Reading a minibinder's interface with a SPOR domain-containing protein

The starting design is a helical minibinder of 94 residues: MSFEERLEKYFGIDYEEIERKVKEIFETKPPEEIMDAVFDLLEEAFKGKLLEKSKSLLKQVREAARKVKQKPEELSVLIFVRALINLFIEDAEQ

Its target is a SPOR domain-containing protein from Lewinellaceae: MMRILSVLFTWSLLSTCVSAQASVSVNVDPRVETLMDLFVRSNEATNKVSGWRVQILATTDRARLETVEADFKVNYPNIPVDWVHTKPYYKLRAGAFLTKQEAERLKFTLNRQFEGVYLVKDDVKKSELLRMY

Predicted starting complex, target first:
Amino acid sequence: MMRILSVLFTWSLLSTCVSAQASVSVNVDPRVETLMDLFVRSNEATNKVSGWRVQILATTDRARLETVEADFKVNYPNIPVDWVHTKPYYKLRAGAFLTKQEAERLKFTLNRQFEGVYLVKDDVKKSELLRMY
Amino acid sequence: MSFEERLEKYFGIDYEEIERKVKEIFETKPPEEIMDAVFDLLEEAFKGKLLEKSKSLLKQVREAARKVKQKPEELSVLIFVRALINLFIEDAEQ
Repeated sequence: MMRILSVLFTWSLLSTCVSAQASVSVNVDPRVETLMDLFVRSNEATNKVSGWRVQILATTDRARLETVEADFKVNYPNIPVDWVHTKPYYKLRAGAFLTKQEAERLKFTLNRQFEGVYLVKDDVKKSELLRMY
Repeated sequence: MSFEERLEKYFGIDYEEIERKVKEIFETKPPEEIMDAVFDLLEEAFKGKLLEKSKSLLKQVREAARKVKQKPEELSVLIFVRALINLFIEDAEQ
């Protein structure tokens, strides 16, 4: 008698837990997952984390690079921008993001003003991420 | 318009004050109390000011944060706070 009641009690508790968890997952704001991923990944990192940037220019012309970079800083003062030199090209890269989806939003905005805009994977600094949010 | 200007415009809140209080929490609270104190700060700062969907988001994020077992790091908490507040601003801009 007592052993049968103990098993039934344990099964009732497990069933209740499963039902509650399933109901919660259906109603969760999708932005919660994005925010928690951002926090966990940045909190694990010391200074830099694997992330995404938007490449807005590739040119062999140093003077054109400098003009576009300066104009970008005036028009988007809150967005980090810098370049890398991979001979023969100077490649101008804007923004710092943990997720590709966030980088896609900046790419969409910048595609109206620049041609040939695309996403690149890059190590991003936590200080750069703070500027984006 | 800057993040700080948008926060002031839509909520009448000074971001520098929120940032100062987050830093104070890190100076005065043991690690296991930090995130609850940060959420208490946000709930008080935005009390009566959030749209229903932003209130719901804040409650859900607070619940999800309880599952994180990592020791909070100050810069990462500041990034998280700005990202969350930016979603409140975006909701208000709709």

Nothing here is measured in an experiment; all structures and binding effects are computed predictions.

The binder's fifth helix lays Ile79, Phe80 and Leu87 along a largely hydrophobic target surface that includes Leu35, Phe39 and Leu130. Its fourth helix covers target Val32 and Met36, and the loop between these helices hydrogen-bonds to target Asn43 and Glu44.

Each step applies several edits to the baseline, the best design so far. Edited residues always belong to the binder, and the residues they touch belong to the target.

Q: Loop residue Gln70 hydrogen-bonds to target Asn43 and Glu44. On helix 5, Leu75 rests against Lys126 and Leu130, and Ser76 bonds to Ser42, Asn43 and Lys126. True or false: Gln70 to Ile, Leu75 to Phe and Ser76 to Arg would boost predicted affinity.

A: False; predicted affinity falls sharply, so the baseline stays. The hydrogen bonds from positions 70 and 76 vanish, and Phe75 finds no steady partner. Isoleucine has no polar tip, and arginine probably overfills serine's space.

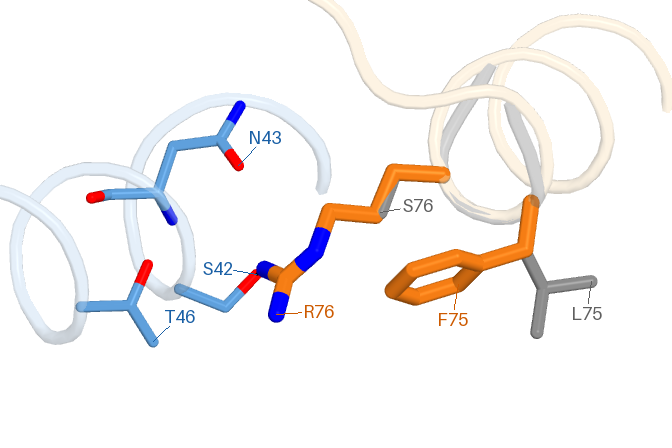
Ser76 to Arg and Leu75 to Phe near target Ser42 and Asn43, overlaid on the new pose, with old side chains gray, new ones orange and target residues blue. Only one of the repeated predictions is pictured each time, with dashes for its possible hydrogen bonds; a bond that most other predictions lack is treated as absent in the text.

Q: Loop residue Ile13 has no steady target contact, while on helix 5 Asn86 grazes Tyr133 and Leu87 meets Arg31 and Leu35. So if I introduce Ile13 to Val, Asn86 to Arg and Leu87 to His, does predicted binding go down?

A: No, it holds about steady in the model, and the baseline is kept. Arg86 reaches Tyr133 and the backbone of target Met132. His87 keeps leucine's partners, suggesting that this position tolerates some polarity.

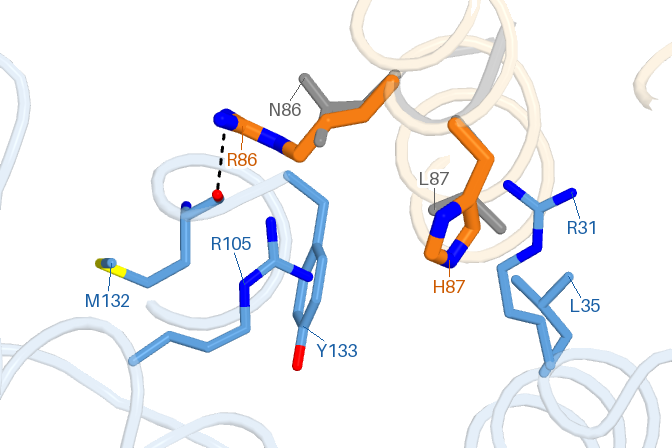
Leu87 to His and Asn86 to Arg, with target Arg31, Leu35, Met132 and Tyr133.

Q: Along helix 5, Val77 touches target Phe39, Ile79 touches Lys126 and Leu130, and Arg82 touches Leu130 and Tyr133. Suppose Val77 to Ser, Ile79 to Phe and Arg82 to Met were present. Would the model show a poorer binder?

A: Yes, a far poorer one is predicted. Ser77 hardly reaches Phe39, Phe79 shifts to Leu38, and Met82 has no lasting contact. The helix seems to lose its fit at several points.

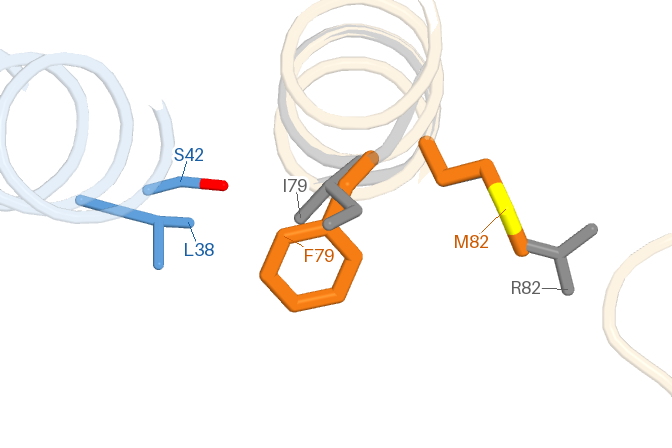
Ile79 to Phe and Arg82 to Met, overlaid on the new pose beside target Leu38 and Ser42.

Q: Loop residue Glu73 forms a salt bridge with target Lys126, which the binder's Leu75 and Ser76 also contact. Could Glu73 to Leu, Leu75 to Phe and Ser76 to Asp give a tighter predicted hold?

A: No, the predicted hold is much looser. The binder cannot be placed reliably, so its contacts are unknown. Burying a charge in serine's close quarters is one possible cost.

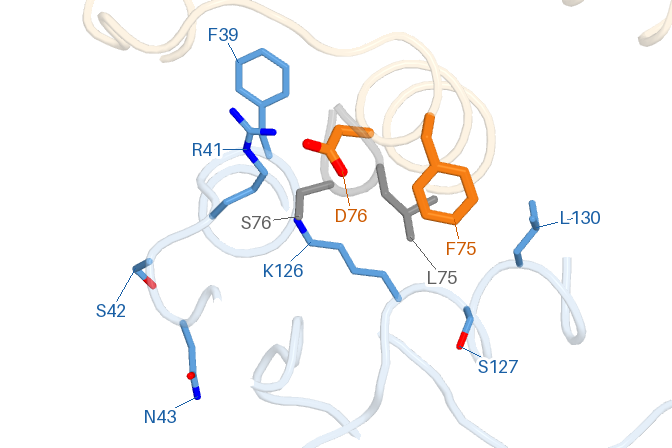
Ser76 to Asp and Leu75 to Phe, with target Ser42, Asn43, Lys126 and Leu130.

Q: Gln70 and Ser76 both hydrogen-bond to target Asn43, and Leu87 lies against Arg31 and Leu35. Do Gln70 to Lys, Ser76 to Asn and Leu87 to Ser weaken the modelled interaction?

A: Yes, they weaken it greatly in the prediction, and no trustworthy arrangement emerges. Disturbing two partners of Asn43 at once may be responsible.

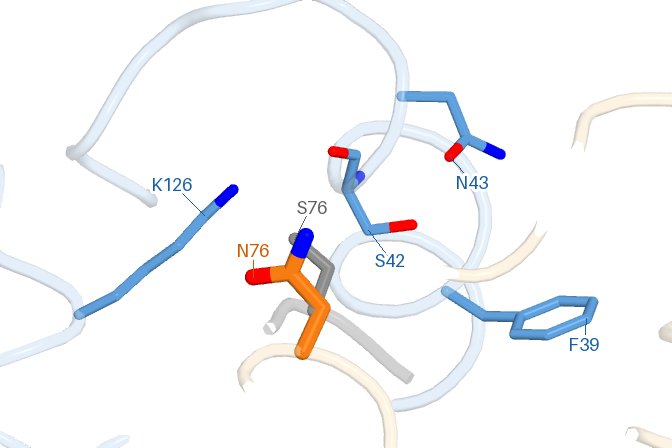
Ser76 to Asn among target Phe39, Ser42, Asn43 and Lys126.

Q: Leu57 on helix 4 touches target Asp29 and Arg31, loop residue Pro72 brushes Asn43, and Ala83 on helix 5 touches Tyr133. Might you tell me whether Leu57 to Gln, Pro72 to Gln and Ala83 to Tyr make a weaker predicted binder?

A: Yes, a weaker binder is predicted. All three new residues form hydrogen bonds, and Tyr83 spreads across Leu35, Leu98, Glu102 and Tyr133. However, the binder's Gln60 and Gln70 lose bonds to Asp29 and Asn43, so the new contacts may come at the expense of the existing fit.

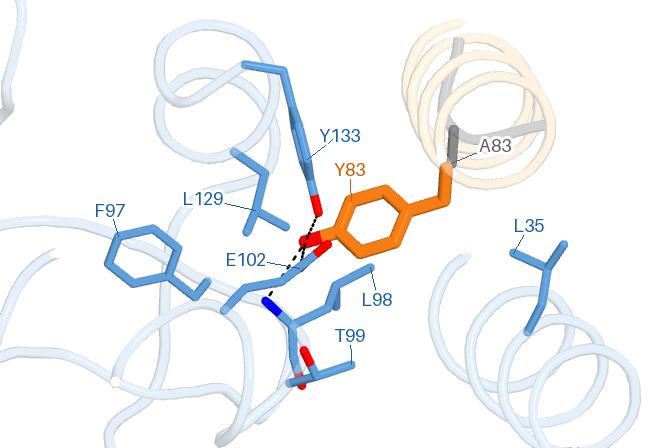
Ala83 to Tyr, with target Leu35, Leu98, Glu102 and Tyr133.

Q: Ser2, near the binder's start, has no steady contact. Phe80 sits against target Leu35, Met36 and Phe39, and Arg82 against Leu130 and Tyr133. True or false: Ser2 to Thr, Phe80 to Trp and Arg82 to Pro would boost computed affinity.

A: False; computed affinity drops steeply, and the binder's placement becomes uncertain. Proline probably disrupts helix 5, and tryptophan may be too bulky.

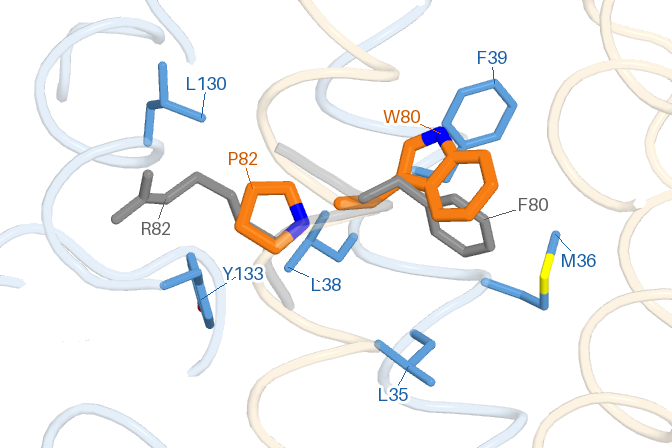
Phe80 to Trp and Arg82 to Pro, laid onto the earlier pose by target Leu35, Phe39, Leu130 and Tyr133.

Q: Phe3 on helix 1 touches target Tyr133, Phe80 covers its hydrophobic patch, and Asp91 on helix 5 pairs with Arg31. So if I introduce Phe3 to Trp, Phe80 to Val and Asp91 to Pro, does predicted binding go down?

A: Yes, predicted binding drops. Trp3 adds a bond to the Tyr133 backbone, but Val80 reaches only Phe39 and Pro91 gives up the salt bridge. Those losses likely outweigh the gain.

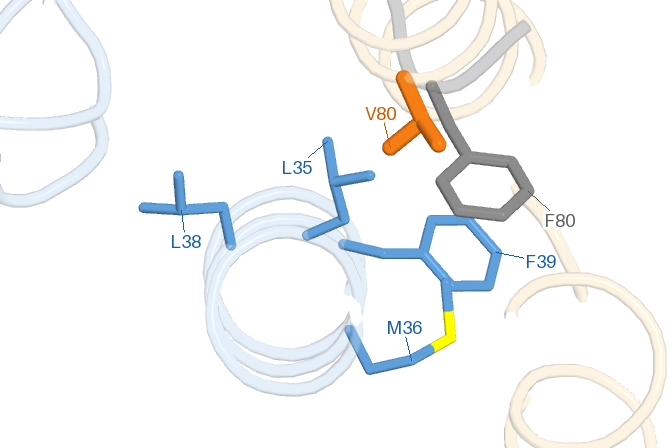
Phe80 to Val, facing target Leu35, Met36, Leu38 and Phe39.

Q: The binder's Met35, on helix 3, touches target Phe39, while Ser76 bonds to the backbone of Ser42 and Asn43, and Asp91 pairs with Arg31. Suppose Met35 to Leu, Ser76 to Asn and Asp91 to Glu were present. Would a poorer binder be predicted?

A: Yes, a much poorer one in the model. The new leucine still meets Phe39, and Asn76 bonds to Asn43 and Lys126, but serine's bonds to the target backbone are gone, as is the Arg31 salt bridge. Even conservative edits can apparently spoil polar geometry.

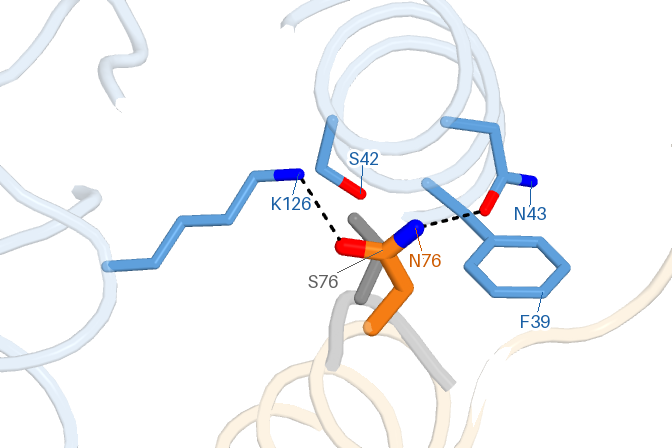
Ser76 to Asn, with target Phe39, Ser42, Asn43 and Lys126.

Q: Phe80 and Leu87 share target Leu35, and Arg82 lies along Leu130 and Tyr133. Could Phe80 to Val, Arg82 to Met and Leu87 to Trp tighten the modelled hold?

A: No, the modelled hold is looser. Met82 and Trp87 keep their predecessors' partners, but Val80 misses Met36, and the binder's Ala83 leaves Tyr133. Valine again seems too small to replace the ring.

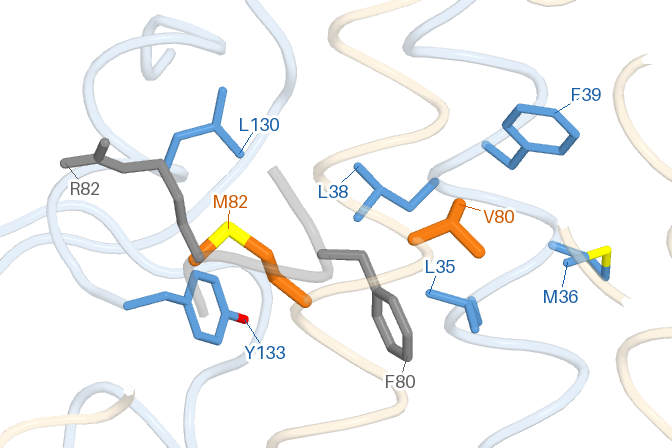
Phe80 to Val and Arg82 to Met, with target Leu35, Met36, Phe39, Leu130 and Tyr133.

Q: The binder's Met35 touches target Phe39, Gln70 bonds to Asn43 and Glu44, and Leu78 on helix 5 skims Leu130. Do Met35 to Asp, Gln70 to Asn and Leu78 to Tyr weaken the predicted interaction?

A: Yes, the predicted interaction weakens. Asn70 touches Asn43 but makes neither hydrogen bond, probably because it is shorter. Asp35 puts a charge beside the nonpolar Phe39, while Tyr78 stays peripheral.

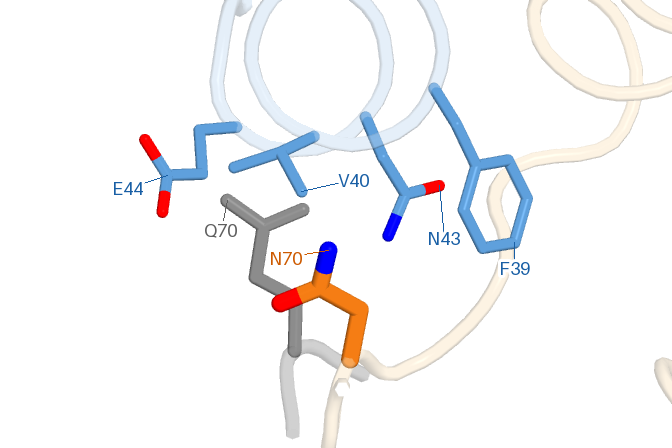
Gln70 to Asn near target Val40, Asn43 and Glu44.

Q: Lys9 on helix 1 has no steady partner, Glu73 pairs with target Lys126, and Leu87 meets Arg31 and Leu35. I was wondering whether Lys9 to Glu, Glu73 to Lys and Leu87 to Thr make a weaker predicted binder.

A: Not weaker, just about equivalent in the prediction, so the starting design remains the baseline. Lys73 loses the salt bridge but keeps its backbone bond to Asn43 and adds contact there, while Thr87 retains Arg31. This salt bridge appears replaceable.

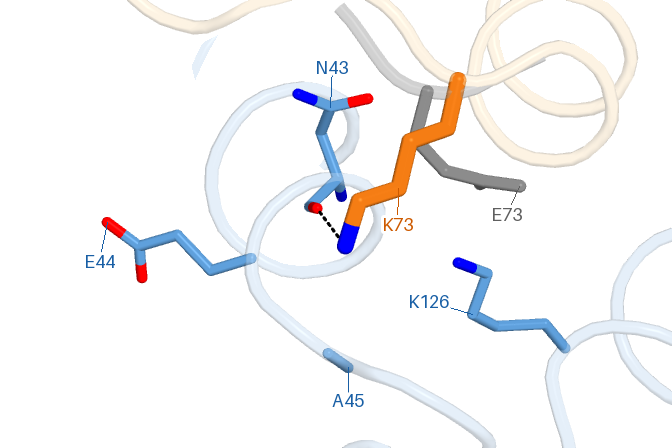
Glu73 to Lys, with target Asn43, Glu44 and Lys126.

Q: The binder's Met35 meets target Phe39. On helix 4, Leu57 touches Asp29 and Arg31, and Gln60 touches Val32 and bonds to the Asp29 backbone. True or false: Met35 to Arg, Leu57 to Arg and Gln60 to Arg would boost predicted affinity.

A: False; predicted affinity falls a long way, with no dependable structure to inspect. Three long, positive side chains may suit neither the nonpolar surface nor the nearby target Arg31.

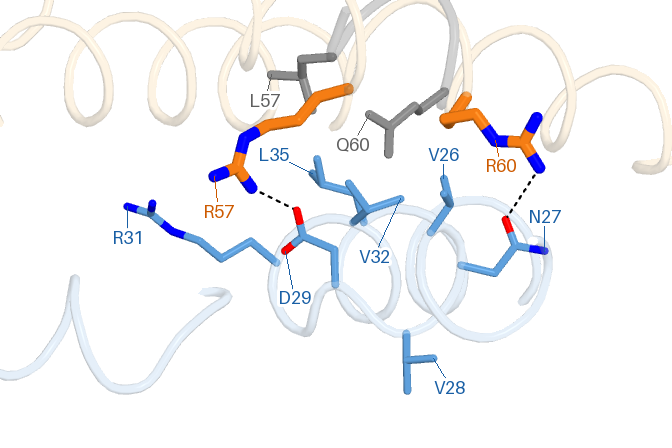
Gln60 to Arg and Leu57 to Arg, with target Asp29, Arg31 and Val32.

Q: Gln60 contacts target Asp29 and Val32, Ala65 on the same helix grazes Met36, and Arg82 rests on Leu130 and Tyr133. So if I introduce Gln60 to Ala, Ala65 to Ser and Arg82 to Lys, does predicted binding go down?

A: No, predicted binding goes up, and all three edits enter the baseline. Ser65 settles against Met36, Lys82 keeps both of arginine's partners, and Ala60 gives up the Asp29 bond. Helix 4 may sit more comfortably, but the contacts do not clearly explain the gain.

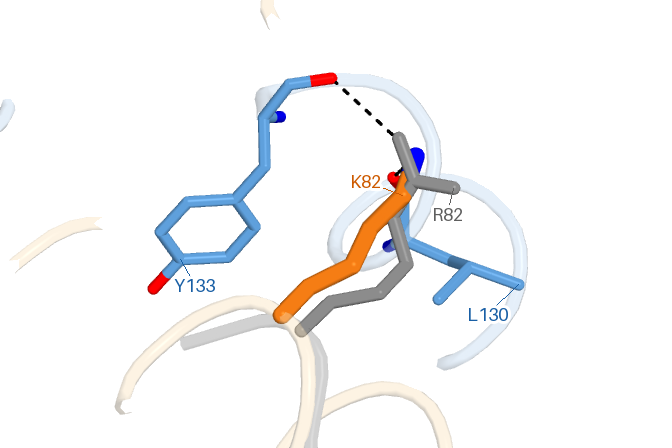
Arg82 to Lys beside target Leu130 and Tyr133.

Q: In this baseline, Leu75 touches target Lys126, Ala83 touches Tyr133, and Asp91 pairs with Arg31. Suppose Leu75 to Lys, Ala83 to Gly and Asp91 to Arg were present. Would the model show a poorer binder?

A: Yes, a far poorer one is predicted, and its position is unresolved. Both new positive charges would face positive target residues, and glycine probably destabilizes the helix.

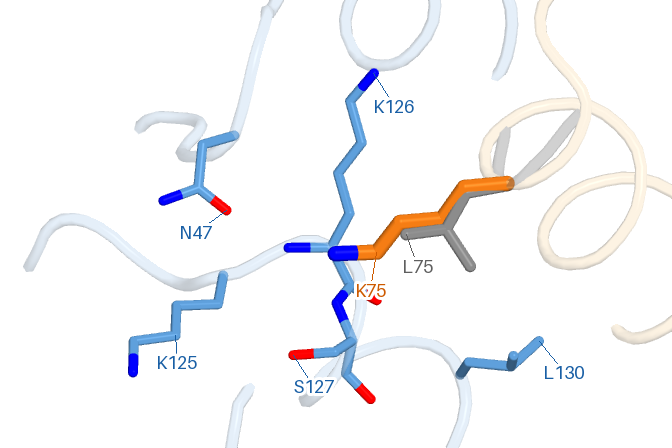
Leu75 to Lys, laid onto the earlier pose near target Lys125, Lys126 and Leu130.

Q: Loop residue Pro30 has no steady contact, Ala60 brushes target Val32, and Glu73 engages Asn43 and Lys126. Could Pro30 to Ser, Ala60 to Gln and Glu73 to Leu give a tighter predicted hold?

A: No, the predicted hold loosens. Gln60 regains its Asp29 bond and Leu73 loses the salt bridge, while the binder's Gln70 and Ser76 lose bonds to Glu44 and Asn43. Since lysine was tolerated at 73, the missing bridge alone is an unlikely explanation; the wider polar losses or the restored glutamine may contribute.

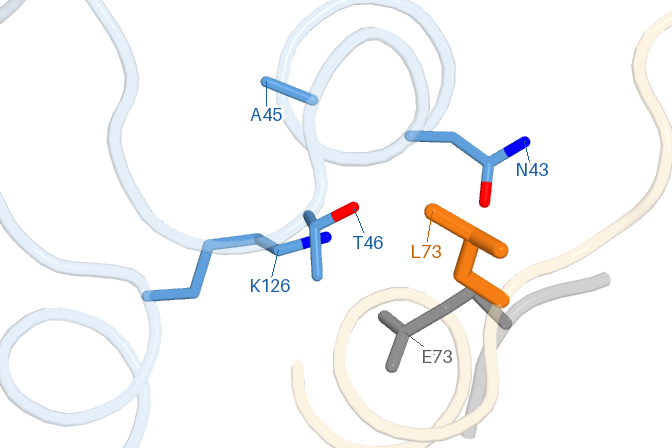
Glu73 to Leu, with target Asn43 and Lys126.

Q: On helix 5, Ser76 bonds to target Ser42, Asn43 and Lys126, Leu84 just reaches Leu35, and Asn86 now rests on Tyr133. Do Ser76 to Leu, Leu84 to Val and Asn86 to Trp weaken the computed interaction?

A: Yes, the computed interaction weakens severely, leaving no reliable view of the contacts. Leucine's side chain cannot make serine's hydrogen bonds and probably crowds the site.

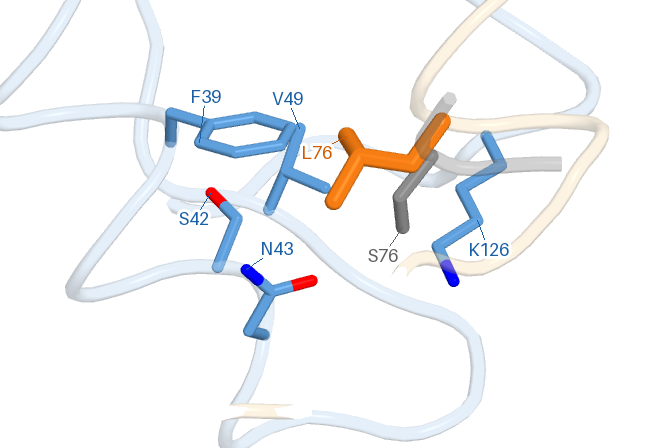
Ser76 to Leu among target Phe39, Ser42, Asn43 and Lys126.

Q: Ala64 on helix 4 touches target Met36, Leu78 skims Leu130, and Ala83 touches only Tyr133. Might you tell me whether Ala64 to Ser, Leu78 to Lys and Ala83 to Met make a weaker predicted binder?

A: Not weaker; it is predicted to be stronger, in fact, and these edits join the baseline. Met83 reaches target Leu35, Leu38, Leu98 and Tyr133, whereas Ser64 and Lys78 make only glancing contact. Flexible methionine plausibly fills this hydrophobic space more easily than tyrosine, although its effect is not isolated.

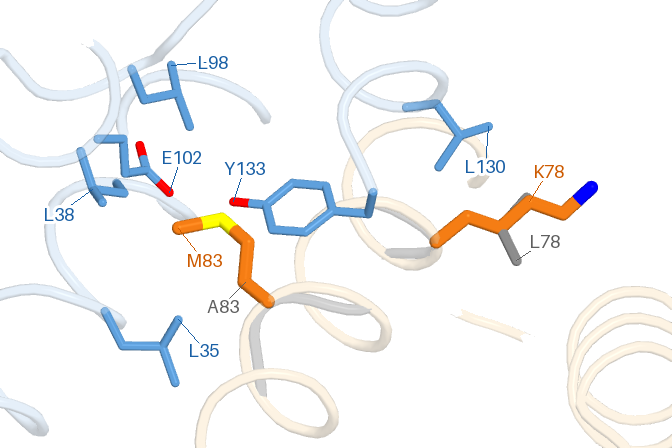
Ala83 to Met and Leu78 to Lys, with target Leu35, Leu38, Leu98, Leu130 and Tyr133.

Q: Ser64 grazes target Val32 and Met36, Ile79 touches Lys126, Leu129 and Leu130, and Lys82 now bonds to the backbone of Leu130 and Tyr133. True or false: Ser64 to Tyr, Ile79 to Met and Lys82 to Phe would boost predicted affinity.

A: False; predicted affinity falls heavily, and the baseline stands. Tyr64 lies against Val32 and Met36, but Met79 shifts toward Leu98 and Phe82 loses both hydrogen bonds. The binder's Phe3 and Asn86 also leave Tyr133, suggesting a poorer fit around the target's end.

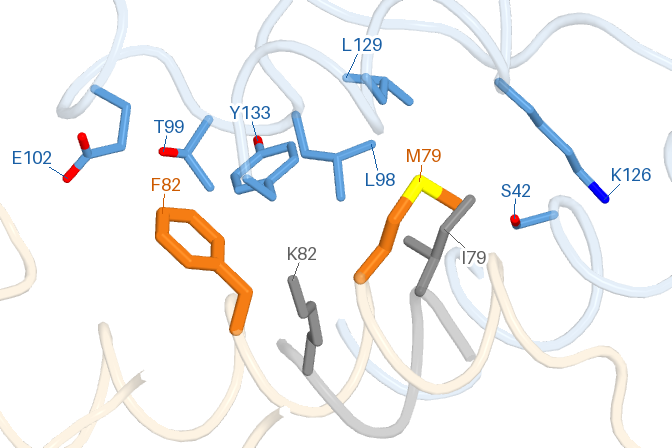
Ile79 to Met and Lys82 to Phe, with target Leu98, Lys126, Leu129 and Tyr133.

The best design overall carries Gln60 to Ala, Ala64 to Ser, Ala65 to Ser, Leu78 to Lys, Arg82 to Lys and Ala83 to Met. Its interface is modelled with confidence, and it is predicted to bind far better than the start.

Its sequence is: MSFEERLEKYFGIDYEEIERKVKEIFETKPPEEIMDAVFDLLEEAFKGKLLEKSKSLLKAVRESSRKVKQKPEELSVKIFVKMLINLFIEDAEQ

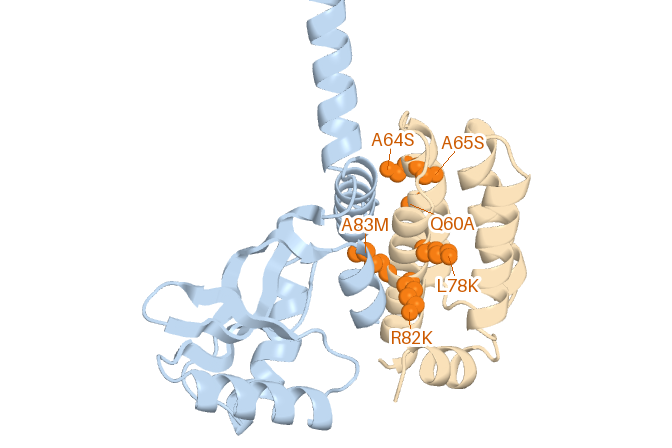
The whole final complex, with the target pale blue, the binder pale orange and side chains that differ from the start as orange spheres.

Because the edits come in groups, lessons about single positions remain inferences. The predictions favor a hydrophobic face on binder helix 5: branched Ile79 against target Leu129 and Leu130, aromatic Phe80 across Leu35, Met36 and Phe39, and flexible Met83 reaching Leu38 and Leu98. The binder's Met35, Leu75 and Val77 add nonpolar support, and small residues at 60, 64 and 65 suit helix 4.

Around that face, the predictions favor precise polar contacts: a small serine at binder position 76, glutamine at 70 to reach target Asn43 and Glu44, lysine at 82 beside the target's end, and aspartate at 91 opposite Arg31. Binder positions 73, 86 and 87 allow some variety. The predictions argue against enlarging Ser76, shrinking Phe80, putting proline or glycine into helix 5, and adding positive charge at 57, 75 or 91, next to the target's Arg31 and Lys126.